Engineer: The binder covers a surface of strands and loops, rich in aromatic and basic side chains, on a cyclophilin-like domain-containing protein from the Rhizobium/Agrobacterium group.

The target is: MIDRRSAIVAMVAMASAPAWSHAQSNKMGRAMKFKMTFSDHQMAATLDESPASRELFGLLPLDLKIEDYSTNEKIAYLPRKLTKHQDVPFGDGRPGDIAYYAPWGNLVFYHADYRYSRGLIRLGRFDLGFEPLLTRGEFPLRIIPI

The starting binder is: MRTVEELREMTAVVQDTLNDLEERRRELRASGDGSGEALAQVAAQIASYERHLDRLWAAHNAARERRERRQGRRRRQ

The predicted pose of the binder on its target:
Amino acid sequence: MIDRRSAIVAMVAMASAPAWSHAQSNKMGRAMKFKMTFSDHQMAATLDESPASRELFGLLPLDLKIEDYSTNEKIAYLPRKLTKHQDVPFGDGRPGDIAYYAPWGNLVFYHADYRYSRGLIRLGRFDLGFEPLLTRGEFPLRIIPI
Amino acid sequence: MRTVEELREMTAVVQDTLNDLEERRRELRASGDGSGEALAQVAAQIASYERHLDRLWAAHNAARERRERRQGRRRRQ
């Protein structure tokens, strides 16, 4: 009946996991995850194993501005354009996708259906859905690796 | 001078048009339409909208750069 106290201690212990576990994950292509925070929302995401995704991950942490764009997305401009990406058209985009729009140099966070656009590079997805993106407005955005 | 917001909207319209033209090209190829003229017309339209898109991308980036310079100048005052 003390699982919550054990869970808190385990969470702290997991945050300071043994170095061999951390190093082993890196050597075996550890999943690239980040947390983003804007307004009073937090969202976790997983990036794919693409060159663009690795380059983005290497820029973290980032302080950006997230803003509404169109009816189906929010965007955040990066401090510089990514240089390592390959345009591969895709037709299976879904809400919750995270992409990079190379011509403008911004991240895209989709919260509705969307069509491929020339210059769009898919990077990954949100882990637990996209509903916080529906909060309209412009906000400071913090992205950190986790 | 067009604003960043106007250029974003114009870009979205051109991208939607390019998507529609790409779909039409796929449909013509799949239906076995023997008319090379129809495919050539769609290809020409796609190329024209691609050039327009390139100009819109450049214009957006220039407009955004101007906005950032103005915002930086105001913060220093």
């Amino acid at each position: 009946m003390i699982d919550r106290r054990s869970a808190i201690v385990a969470m702290v212990a997991m945050a300071s996991a043994p170095a061999w576990s951390h190093a082993q994950s890196n050597k075996m292509g550890r999943a690239m995850k980040f947390k983003m925070t804007f307004s009073d929302h937090q969202m976790a995401a997983t990036l794919d194993e693409s060159p663009a995704s690795r380059e983005l991950f290497g820029l973290l942490p980032l302080d950006l501005k997230i803003e509404d764009y169109s009816t189906n997305e929010k965007i955040a401009y990066l401090p510089r354009k990514l240089t390592k990406h390959q345009d591969v058209p895709f037709g299976d985009g879904r809400p919750g996708d995270i992409a990079y729009y190379a011509p403008w140099g911004n991240l895209v966070f989709y919260h509705a259906d969307y069509r491929y656009s020339r210059g769009l590079i898919r990077l990954g997805r949100f882990d637990l859905g996209f509903e916080p993106l529906l909060t309209r407005g412009e906000f400071p955005l913090r992205i950190i690796p986790i | 001078m067009r604003t960043v917001e106007e250029l974003r909207e114009m870009t979205a319209v051109v991208q939607d048009t390019l998507n529609d033209l790409e779909e039409r090209r796929r449909e013509l190829r799949a239906s076995g339409d023997g008319s090379g003229e129809a495919l050539a017309q769609v290809a020409a339209q796609i190329a024209s909208y691609e050039r327009h898109l390139d100009r819109l991308w450049a214009a957006h980036n220039a407009a955004r750069e101007r906005r950032e310079r103005r915002q930086g100048r105001r913060r220093r005052q």

How do they meet?

Analyst: Two binder helices lie across the target's Y69, Y77, Y101, P103 and W104 and its R115–R118 loop. Every structure and binding change here comes from computation, with no measurement to confirm it. Each trial is compared with the parent sequence, the best design so far.

Engineer: In helix 2, N61 hydrogen-bonds to the backbone of target P103. What does N61→L do?

Analyst: It is predicted to be severely damaging, leaving no reliable pose. Leucine cannot make that bond, which may anchor the helix.

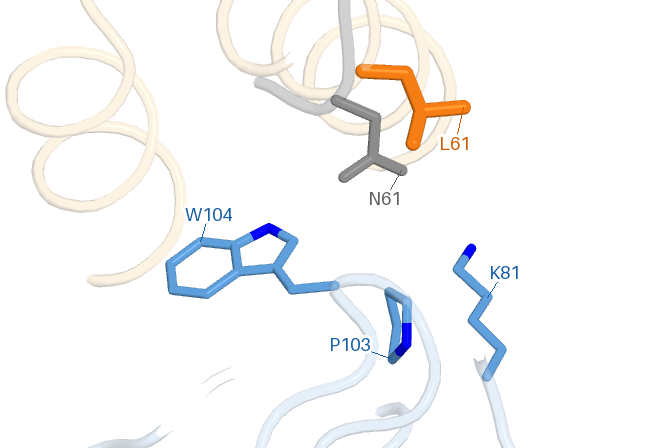
N61→L laid onto the earlier pose near target K81, P103 and W104, with the old side chain gray, the new one orange and target residues blue. Only one of the repeated predictions is pictured each time, with dashes for its possible hydrogen bonds; the description keeps to bonds found in a majority of the models.

Engineer: D20, in helix 1, forms a salt bridge with target R115. And D20→E?

Analyst: That substitution is predicted to be highly damaging. E20 finds no stable partner, binder R8 loses its backbone hydrogen bond with target Y69, and binder E50 stops packing against target R118. The charge is unchanged, so length probably matters.

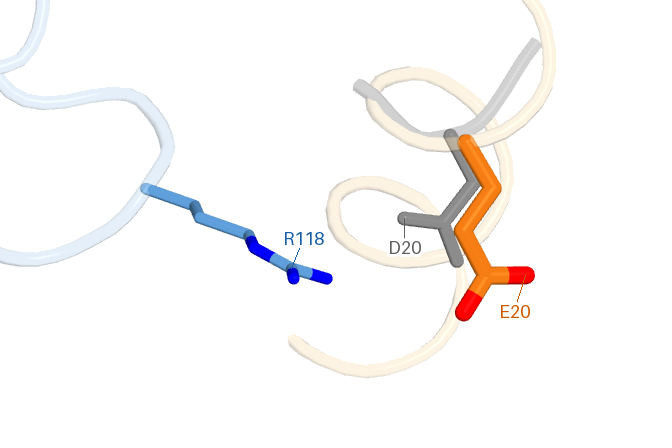
D20→E with target R118, the old binder laid onto the new pose.

Engineer: Q15, also in helix 1, hydrogen-bonds to target Y101 and the R118 backbone, and rests against S117 and R118. How does Q15→E fare?

Analyst: It is predicted to be advantageous and joins the parent sequence. E15 keeps Y101 and S117. Target R118 gives up contacts with binder positions 15, 18, 22 and 50, but forms a salt bridge with binder D54. Extra negative charge plausibly suits this basic loop.

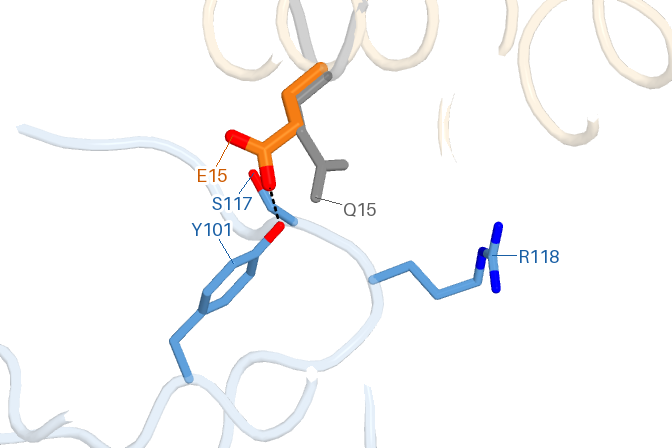
Q15→E with target Y101, S117 and R118.

Engineer: Helix 2's W57 hydrogen-bonds to target Y101 and lies against P103 and R118. What about W57→H?

Analyst: The prediction is that it is damaging. H57 keeps the bond and touches target Y101, P103 and W104, but not R118, while binder E15 leaves target S117. The smaller ring apparently cannot span the same surface.

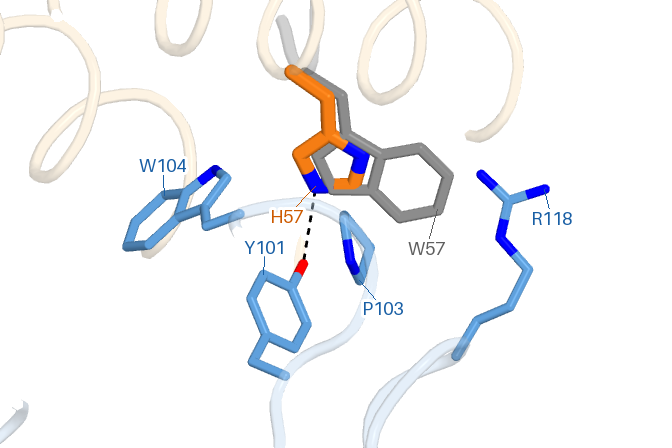
W57→H with target Y101, P103, W104 and R118.

Engineer: N19 touches target R115 and bonds to the Y116 backbone, while R64, in helix 2, rests on target Y77. What if N19→Q and R64→Y come together?

Analyst: The pair is predicted to be advantageous, and both carry forward. Q19 keeps the old contacts and adds hydrogen bonds to S117 and to R115's side chain and backbone. Y64 stays on Y77. Binder E15 now also packs against target Y101, and binder R75 against target P79 and R80. A longer amide and an aromatic pairing could each help, but this trial cannot separate them.

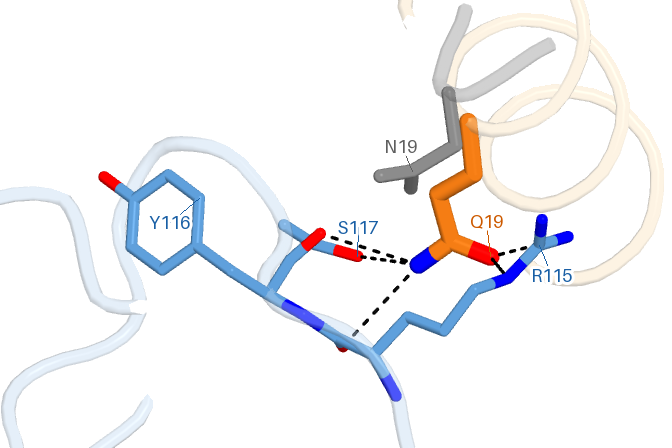
N19→Q with target R115, Y116 and S117.

Engineer: T11, in helix 1, sits against target W104. What happens with T11→Y?

Analyst: A strongly damaging effect is predicted, with no dependable pose. Tyrosine may be too bulky for the space beside W104.

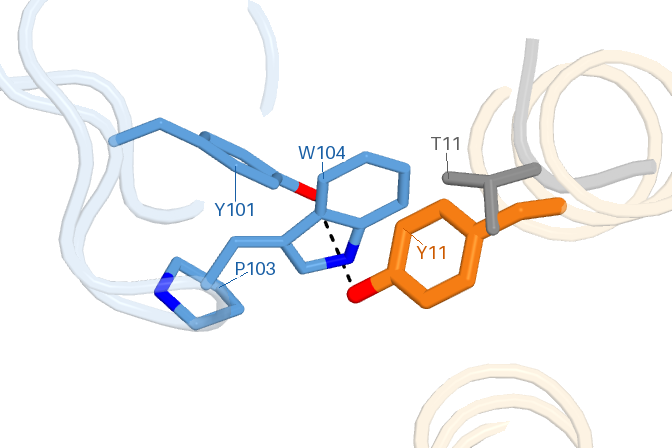
T11→Y with target Y101, P103 and W104.

Engineer: N61 bonds to the target's P103 backbone, and the binder's loop residue R75 touches target P79 and R80. How about N61→Y with R75→E?

Analyst: Together they are predicted to be severely damaging, and the pose becomes uncertain. Losing asparagine's bond would fit the leucine result, though R75→E may contribute.

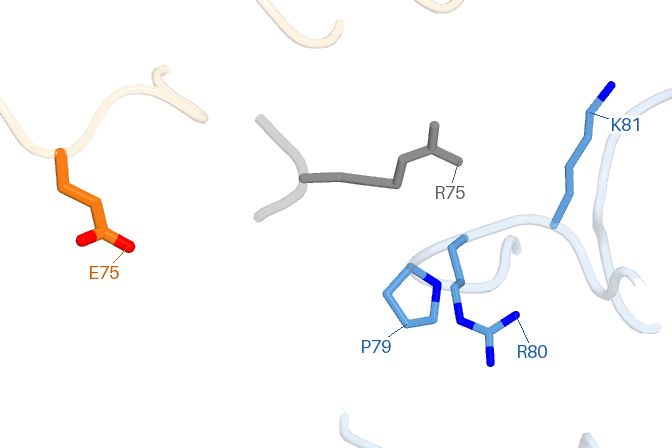
R75→E laid onto the earlier pose near target P79, R80 and K81.

Engineer: T11 contacts target W104, whereas E50, in helix 2, only grazes target R118. What of T11→A with E50→V?

Analyst: This combination is predicted to be highly damaging, with no trustworthy pose. Position 11 may need something close to threonine's size, but the lost charge at 50 could also be responsible.

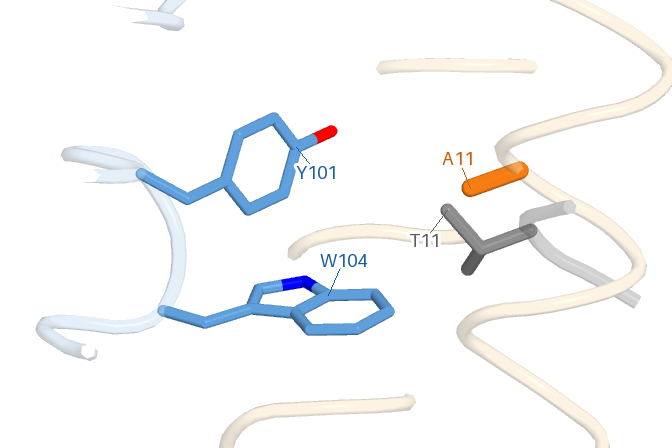
T11→A with target Y101 and W104.

Engineer: H60, in helix 2, hydrogen-bonds to target Y77 and nestles against Y77 and W104. And H60→F?

Analyst: It is predicted to be damaging. F60 touches both rings but cannot make the bond, the likely cost. Binder N61 gains a hydrogen bond to target K81, while binder R8 and R75 lose packing against target Y77 and R80, respectively.

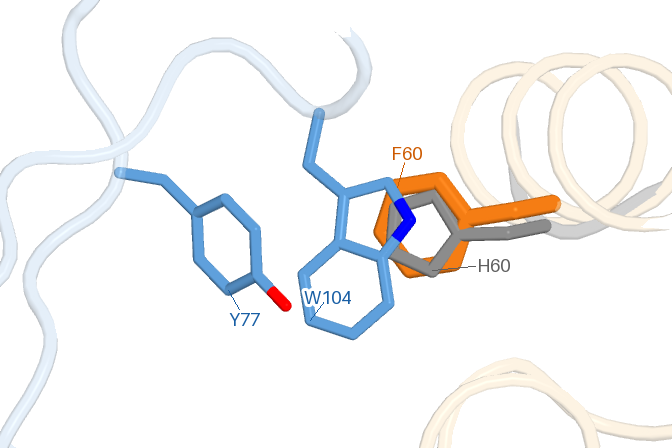
H60→F with target Y77 and W104.

Engineer: Helix 1's A12 scarcely reaches target Y69, and W57 contacts target Y101, P103 and R118. What do A12→Y and W57→M do together?

Analyst: They are predicted to be severely damaging, and no convincing pose emerges. Tyrosine might crowd the interface, and methionine lacks tryptophan's ring and hydrogen bond donor. Either could be the cause.

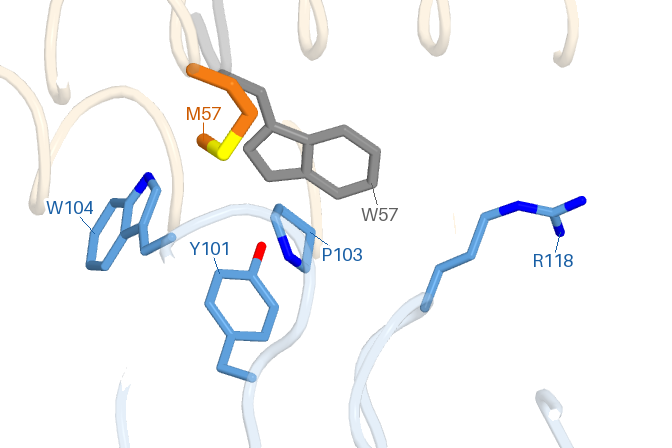
W57→M with target Y101, P103, W104 and R118.

Engineer: What about A12→V alone, at that marginal contact with target Y69?

Analyst: It is predicted to be tolerated, with essentially no change, so the parent sequence stays. V12 packs against Y69, but that contact seems to add little.

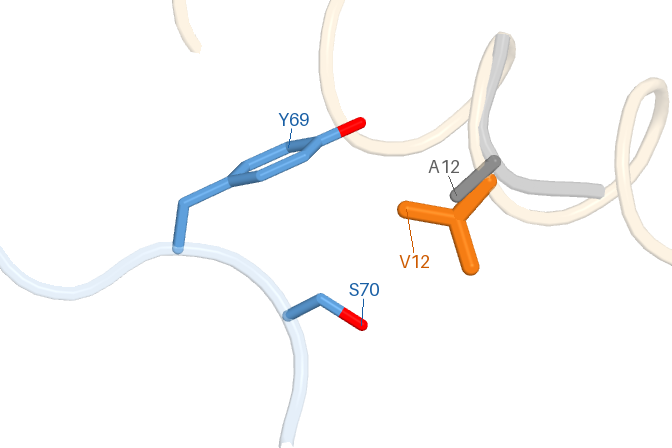
A12→V with target Y69 and S70.

Engineer: How does W57→L fare, replacing the ring that meets target Y101, P103 and R118?

Analyst: Leucine is predicted to be damaging. It touches Y101, P103 and W104 but loses the hydrogen bond and R118. Binder H60 gains a bond to target W104, while binder E15 loses packing against target Y101 and S117. Hydrophobicity alone seems insufficient.

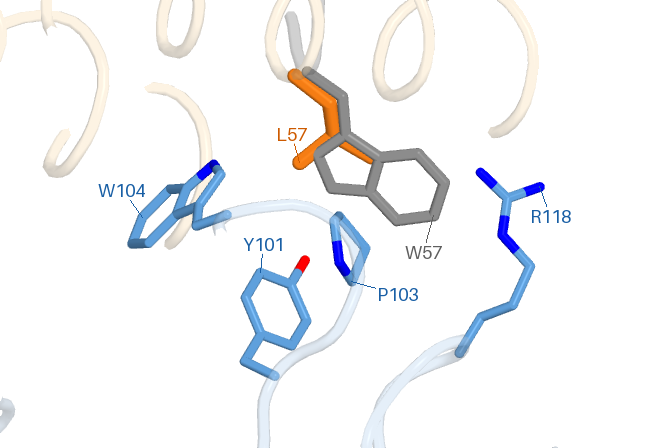
W57→L with target Y101, P103, W104 and R118.

Engineer: Q19 hydrogen-bonds to target R115, Y116 and S117. What follows from Q19→L?

Analyst: A damaging result is predicted. L19 merely leans on R115. Binder E50 regains packing against target R118, while binder E15 loses it against target Y101. The amide's bonds probably matter, though this does not establish that glutamine beats asparagine.

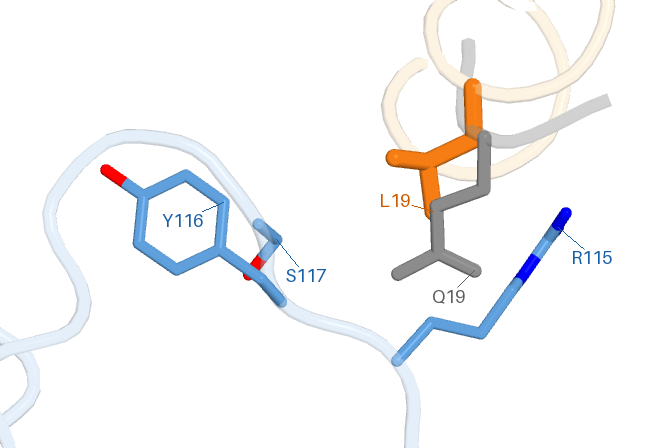
Q19→L with target R115, Y116 and S117.

Engineer: A12 just brushes target Y69. And A12→L?

Analyst: This is predicted to be tolerated, about level with the parent sequence, and is not kept. L12 reaches target Y69 and S70, while binder E15 loses packing against target Y101, and binder R75 against target P79 and R80. Gains and losses may cancel.

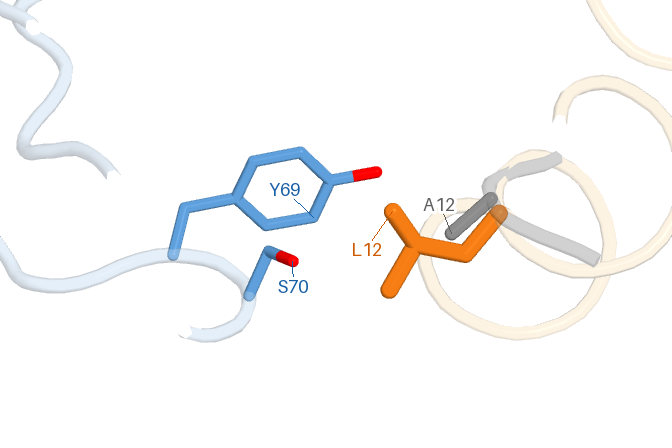
A12→L with target Y69 and S70.

Engineer: E15 bonds to target Y101 and packs against it and S117, while E50 hardly meets target R118. What about E15→P with E50→D?

Analyst: The pair is predicted to be highly damaging, leaving no credible pose. Proline removes the carboxylate and tends to break helices, making it the likelier cause, although E50→D is not tested alone.

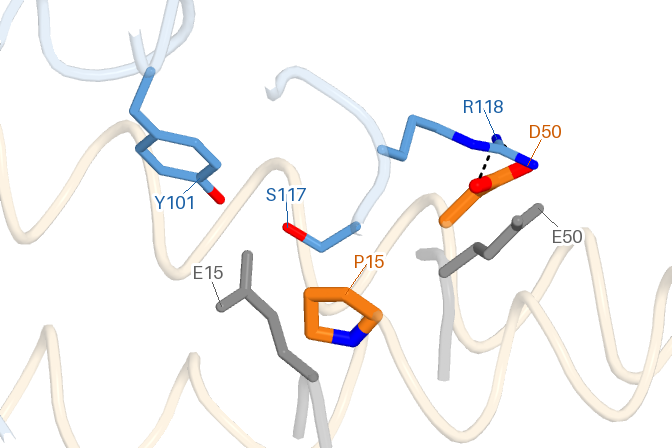
E15→P and E50→D with target Y101, S117 and R118.

Engineer: W57 bonds to target Y101 and lies against P103 and the positively charged R118. What does W57→E do?

Analyst: It is predicted to be damaging. E57 retains only P103 and forms no salt bridge with R118. Binder E15 loses packing against target Y101 and S117, and binder R75 against target R80. Charge seems no replacement for the broad ring.

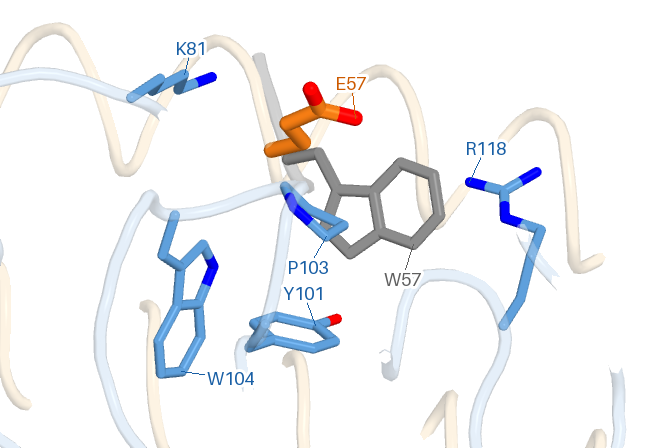
W57→E with target K81, Y101, P103, W104 and R118.

Engineer: Which design comes out best overall?

Analyst: The one carrying Q15→E, N19→Q and R64→Y, predicted to bind far better than the start, with a confidently modelled interface.

Its sequence is: MRTVEELREMTAVVEDTLQDLEERRRELRASGDGSGEALAQVAAQIASYERHLDRLWAAHNAAYERRERRQGRRRRQ

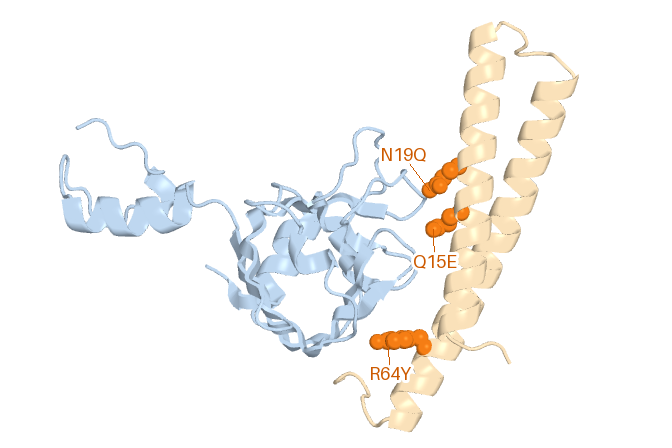
The whole final complex, with the target pale blue, the binder pale orange and side chains that differ from the start as orange spheres.

Engineer: So what does this target want from a binder?

Analyst: The predictions favor side chains that both pack and hydrogen-bond on its aromatic surface: binder W57 and E15 at target Y101, and binder H60 at target Y77. They also favor binder T11 against target W104 and the N61 amide at the target's P103 backbone. Binder R8 holds target E67, Y69, Y77 and W104, though it is never varied. Binder Y64 rests on target Y77, with its own benefit unresolved.

At the target's basic loop, the predictions favor acids and an amide: binder D16 and D20 pair with R115, D54 pairs with R118, and Q19 bonds along R115–S117.

Binder position 12 accepts valine or leucine without predicted gain. The changes to avoid are nonpolar replacements at 19, 60 or 61, smaller side chains at 57, tyrosine at 11, a longer acid at 20 and probably proline at 15.